# An antibody Fv against a receiver domain

The starting design is an antibody Fv modelled against Cyclic-phosphate processing Receiver domain-containing protein.

Target: MNGLFLDDERNPEDVTWLTYPSGVEWTVVRTFRAFTQALLEATSGFDLISFDHDLMDFEASGREMTGYTCFKWVEDRCLDGLMVLPECLVHSKNGVGGKNIACHYDNLRRHLHGA

Starting design: VH: QVQLVQSGAEVKKPGSSVKVSCKASGGLYSSYTIGWVRQAPGQGLEWVGSVDLDSGTANYARKFQGRVTITADKSSNIAYMELTSLRFEDTAVYYCAREARLGDYGEDDSRGGILVVWGQGTTVTVSS VL: QSALTQPPSASGSPGQSVTISCTGTYNDPDLLNYLSWYQQHAGKVPKLMIFEVSQRPSGVPDRFSGSKSGNTASLTVSGLQAEDEADYYCSSYAPSTGTVVFGGGTKLTVL

Binder residues carry HC (heavy chain) or LC (light chain) and are numbered sequentially along each chain; unprefixed residues are the target's. HC L28, HC Y29 and HC S30 lie against K72, D76, L79, D80 and H111. Salt bridges join HC R98 to D80 and LC E52 to R77. HC V116 and LC F51 meet L82, while LC S58 forms a backbone hydrogen bond with G81.

Every structure here is computed, and every binding outcome is a prediction from it, not a measurement. Each variant is built on the incumbent, the best design so far.

## CDR-H3 and the light-chain edge

Would you expect HC Y105W to help the binder engage the target? Yes, it should help, and it is carried forward. Tyrosine only grazes F32 and E59, whereas tryptophan settles against F32, T69, K72, W73 and D76. Covering this partly aromatic patch probably outweighs losing the LC E52 salt bridge.

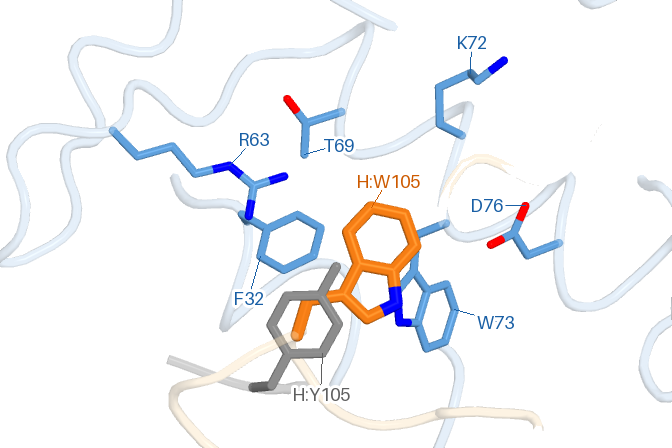
HC Y105W (old side chain gray, new orange) with target F32, T69, K72, W73 and D76 in blue. Only one of the repeated predictions is pictured each time, with dashes for its possible hydrogen bonds; the text counts only contacts that most of the models share.

Is binding worse or better with HC L102V and LC F51I? Far worse, by prediction. The original side chains rest against R77 and L82, respectively. Smaller, beta-branched replacements may fit poorly, but the variant cannot be placed reliably, so its contacts offer no explanation.

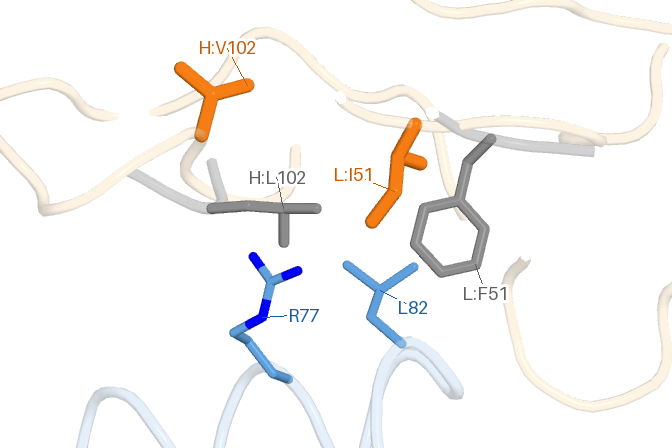
HC L102V and LC F51I with target R77 and L82.

How would you rate LC S58P? Beneficial, most likely, and it is kept. Serine's backbone bond to G81 gives way to proline's contact with L82, M83 and V84, a hydrophobic stretch that plausibly suits a nonpolar ring. The binder shifts, engaging HC R101 with D76 and D80 as HC Y29 releases them.

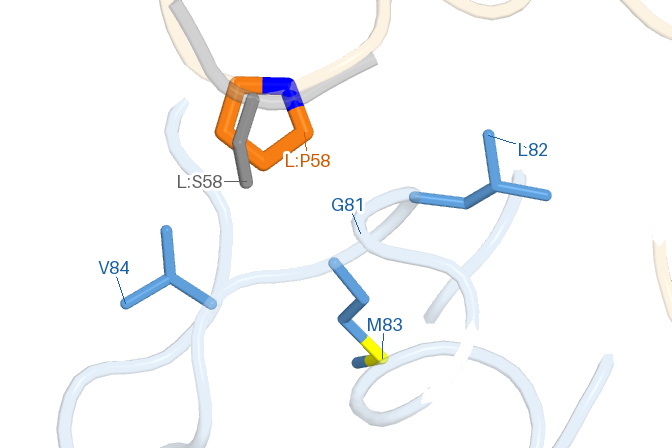
LC S58P with target G81 to V84, the old binder laid onto the new pose.

Does HC G103E leave binding better or worse than the incumbent's? Worse, as modelled. Glycine brushes D76; glutamate finds no lasting partner, and HC R101 loses D76 and D80. The loop may need glycine's flexibility, or the acidic surface may repel another carboxylate.

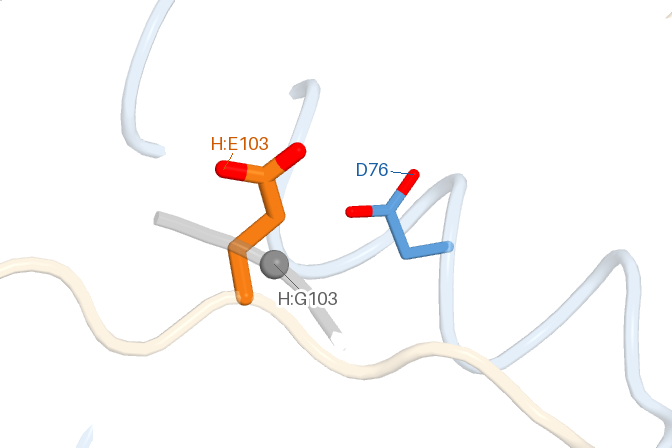
HC G103E with target D76.

How does a variant with HC A100K, HC W105K and HC V116W compare? It probably underperforms the incumbent by far. Beforehand, alanine skims D80 and L82, tryptophan covers the F32 patch, and valine meets L82. Afterwards, no dependable arrangement emerges. Ring loss and crowding are both plausible causes, but cannot be separated.

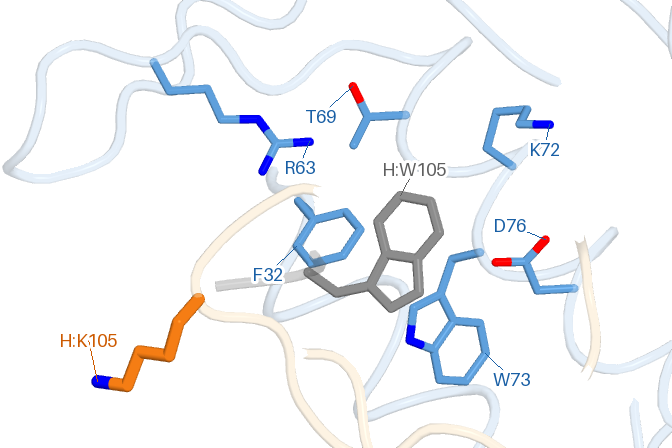
HC W105K with target F32, K72 and W73, the variant laid onto the earlier pose.

Would you expect HC G106Y, HC D108Y and LC G98K to help? No, predicted engagement seems unaffected, and the incumbent stays. Where glycine grazes E59, HC Y106 reaches F32 and R33 and hydrogen-bonds to T36. However, HC Y108 gives up aspartate's salt bridge with R33, so gains and losses may cancel. LC position 98 remains uninvolved.

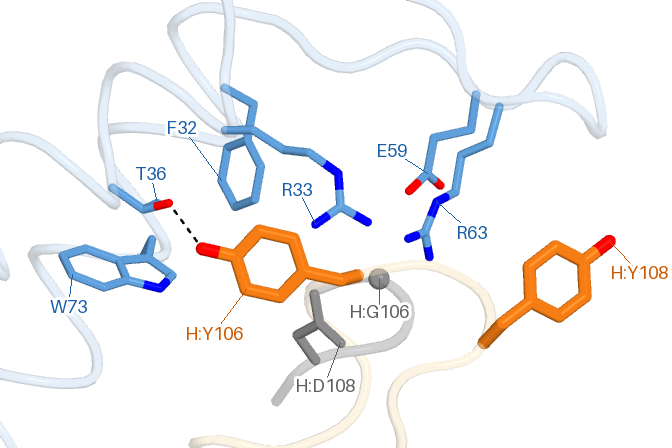
HC G106Y and HC D108Y with target F32, R33, T36 and E59.

## Around target R77, D80 and L82

Is binding worse or better with HC L28E, LC F51V and LC R56V? Worse, the prediction says. HC L28 lies against L79 and H111, while glutamate hardly reaches H111. LC V51 still meets L82, and LC position 56 has no stable contact either way. Reduced hydrophobic coverage could be responsible, though no replacement is isolated.

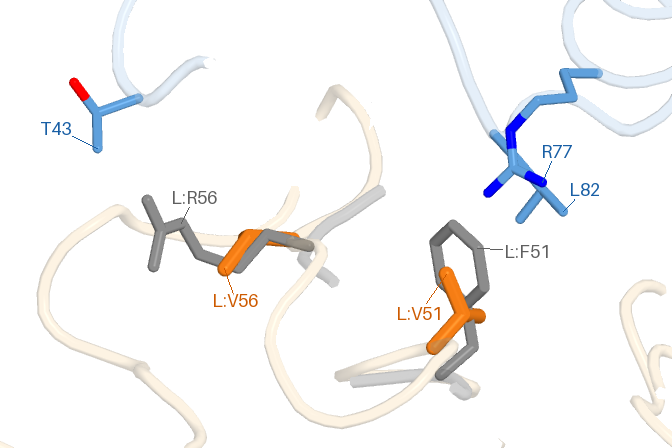
LC F51V and LC R56V with target T43, R77 and L82.

How would you rate LC P58F? Very harmful, most likely. Phenylalanine keeps V84 and regains the G81 backbone bond but loses L82 and M83. The binder shifts, detaching HC R101 from D76 and D80. Proline's compact, rigid shape seems to matter beyond hydrophobicity alone.

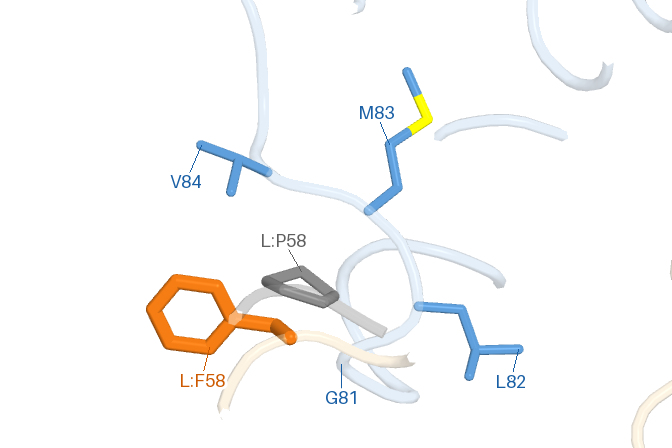
LC P58F with target G81, L82, M83 and V84.

Does HC R101W leave the binder better or worse off? Worse, in computed binding. Arginine lies along D76 and L79, its backbone bonded to D80; tryptophan merely skims D80. Salt bridges from HC D104 to R63 and HC D108 to R33 also disappear. A flexible, positive side chain probably suits this acidic helix better.

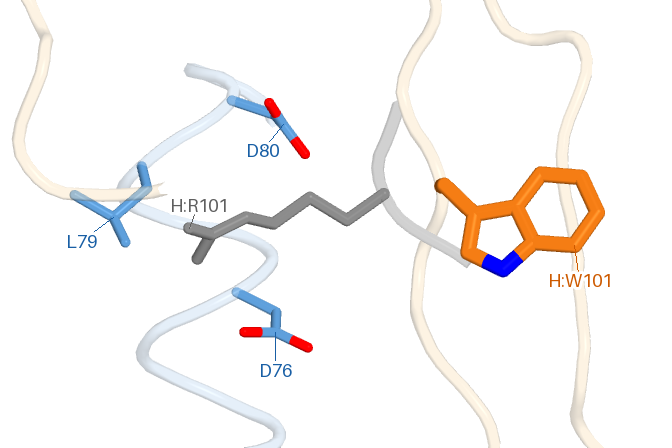
HC R101W with target D76, L79 and D80.

How does LC E52S affect the binder? The variant probably falls far below the incumbent. There, glutamate again forms a salt bridge with R77, which short, neutral serine cannot replace. The binder shifts and loses CDR-H3 backbone bonds to D80 and R63, suggesting that glutamate helps hold this orientation.

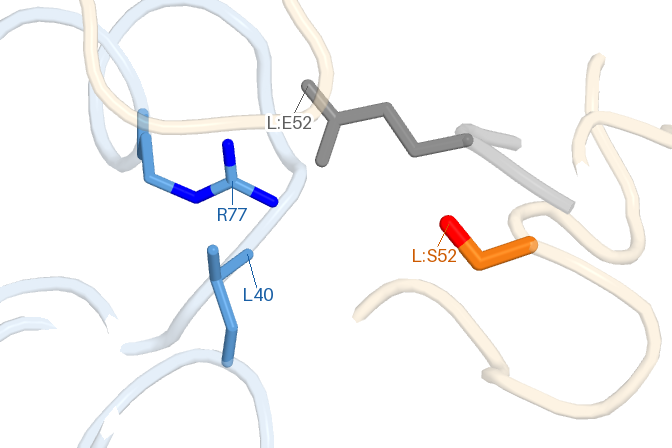
LC E52S with target L40 and R77.

Would you expect LC F51I alone to help? No, it should hinder engagement. Phenylalanine sits against L82, but isoleucine scarcely reaches it, and the binder moves, costing HC R101 its contacts with D76 and D80. This framework position appears to need the ring's breadth.

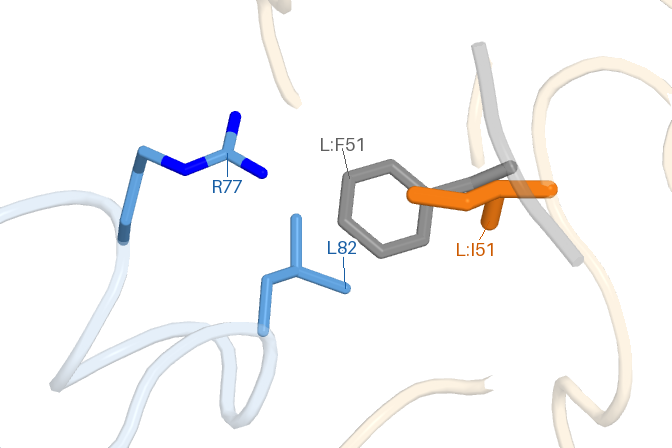
LC F51I with target R77 and L82.

## The F32 patch and the interface rim

Is binding worse or better with HC W105Y, HC D108Y and LC L35V? Better, by prediction, and all three are kept. Unlike the starting tyrosine, HC Y105 now occupies tryptophan's patch, adding hydrogen bonds to D76 and the K72 and W73 backbones. HC Y108 trades the R33 salt bridge for contact with F32 and R33, while LC position 35 stays uninvolved. Credit cannot be divided, but a residue's contacts evidently depend on its surroundings.

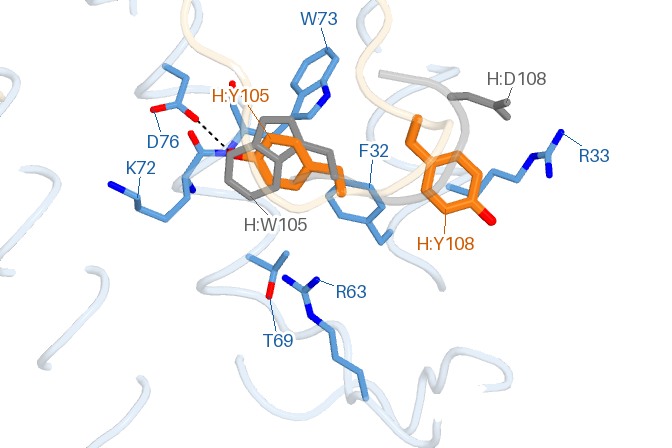
HC W105Y and HC D108Y with target F32, R33, K72, W73 and D76.

How would you rate LC Q55G with LC A94E? Beneficial, most likely, and both join the incumbent. Glycine surrenders glutamine's hydrogen bond and most of its contact with L40; LC position 94 has no lasting partner before or after. These local changes do not explain the gain. An accompanying shift might, bringing HC Y29 against D80 and bonding HC R98 to D80's backbone.

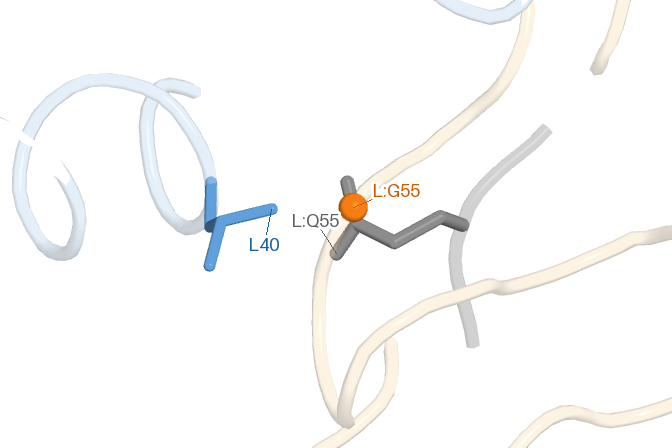
LC Q55G with target L40.

Do HC Y29F, HC Y108D and LC V35L leave binding better or worse? Neither; predicted binding looks about equal, and none is kept. Lacking the hydroxyl, HC F29 loses the L79 backbone bond and loosens from L79 and D80. HC D108 exchanges F32 contact for the R33 salt bridge, and HC S30 gains bonds to D80, perhaps compensating. LC position 35 again makes no stable contact.

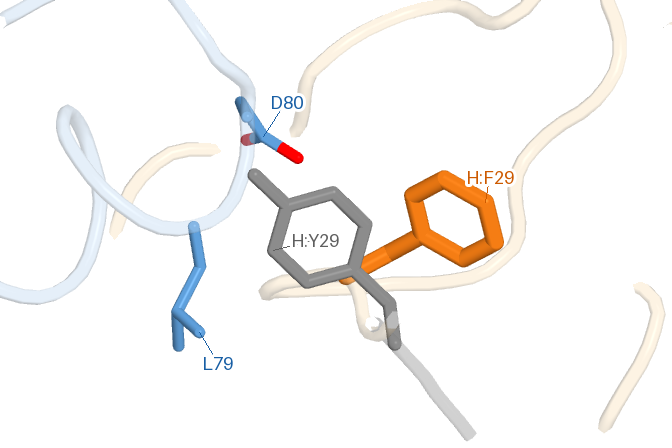
HC Y29F with target L79 and D80, the old binder laid onto the new pose.

How does a variant with HC L53I, HC G106Y and LC G55Q compare? It probably trails the incumbent by a wide margin. HC Y106 gains F32, R33 and T36, LC Q55 returns to L40, and HC position 53 stays uninvolved. Yet HC Y108 loses F32, and the recently gained D80 contacts vanish. The tyrosines may compete, or glutamine may disfavor those D80 contacts.

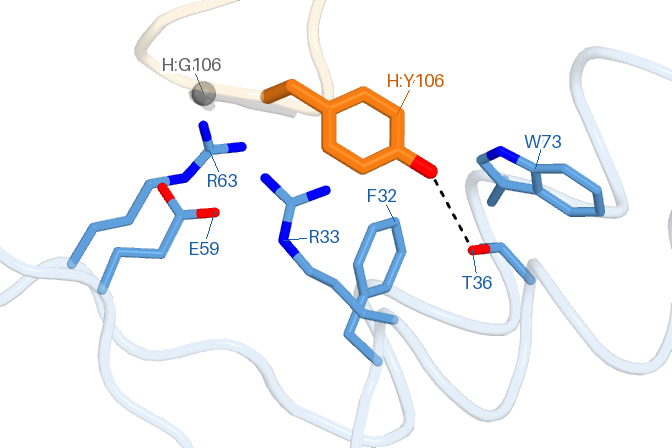
HC G106Y with target F32, R33, T36, E59 and R63.

Would you expect HC L53F, HC L102A and LC P58S to help? No, they should greatly hinder engagement. HC F53, like leucine, finds no partner, and HC A102 loses R77. LC S58 substitutes hydrogen bonds with the G81, M83 and V84 backbones for proline's nonpolar contact. Earlier variants make proline's loss a likely contributor, though it is not isolated here.

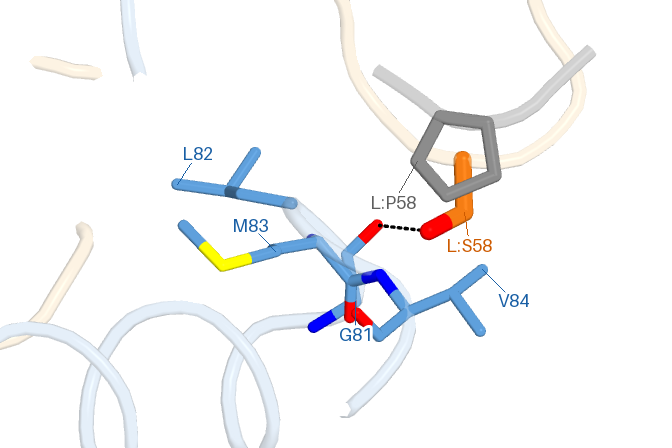
LC P58S with target G81, L82, M83 and V84.

Is binding worse or better with HC L102G? Neither; it is predicted to be about unchanged, and the incumbent keeps leucine. Glycine gives up the contact with R77, which therefore seems to contribute little.

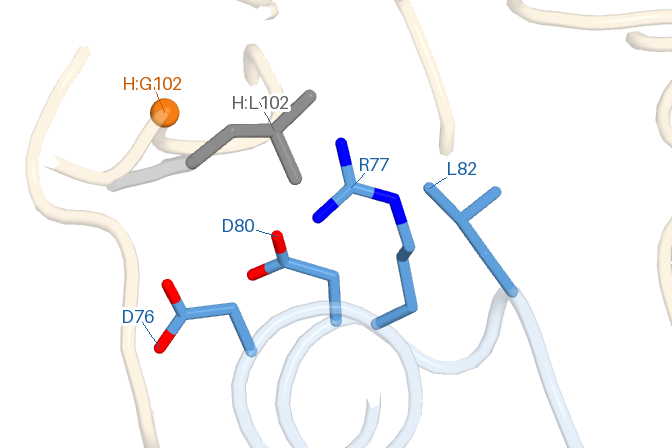
HC L102G with target D76, R77, D80 and L82.

## The whole interface

The best design carries HC D108Y, LC L35V, LC Q55G, LC S58P and LC A94E, with HC position 105 back at tyrosine. Its interface is confidently modelled, and its predicted binding is far better than the starting design's.

Final design: VH: QVQLVQSGAEVKKPGSSVKVSCKASGGLYSSYTIGWVRQAPGQGLEWVGSVDLDSGTANYARKFQGRVTITADKSSNIAYMELTSLRFEDTAVYYCAREARLGDYGEYDSRGGILVVWGQGTTVTVSS VL: QSALTQPPSASGSPGQSVTISCTGTYNDPDLLNYVSWYQQHAGKVPKLMIFEVSGRPPGVPDRFSGSKSGNTASLTVSGLQAEDEADYYCSSYEPSTGTVVFGGGTKLTVL

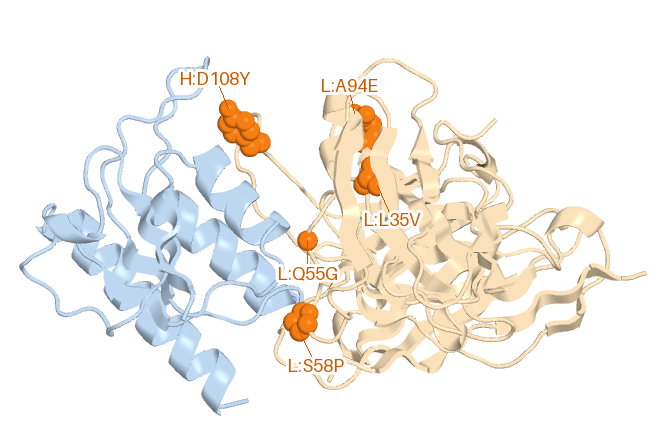
The final complex, with the target pale blue, the binder pale orange and side chains that differ from the start as orange spheres.

The predictions favor an aromatic ring at HC 105 seated against F32, T69, K72 and W73; tryptophan or, in suitable surroundings, tyrosine can serve. Around hydrophobic L82, they favor proline at LC 58 and phenylalanine at LC 51. Along the charged helix, they favor glutamate at LC 52 facing R77 and arginine at HC 101, with HC R98, never replaced, pairing with D80.

HC 102 appears tolerant, while the retained replacements at HC 108, LC 35, LC 55 and LC 94 are supported only in combination. The predictions argue against glutamate at HC 103, tryptophan at HC 101, smaller aliphatic residues at LC 51, serine at LC 52, and serine or phenylalanine at LC 58.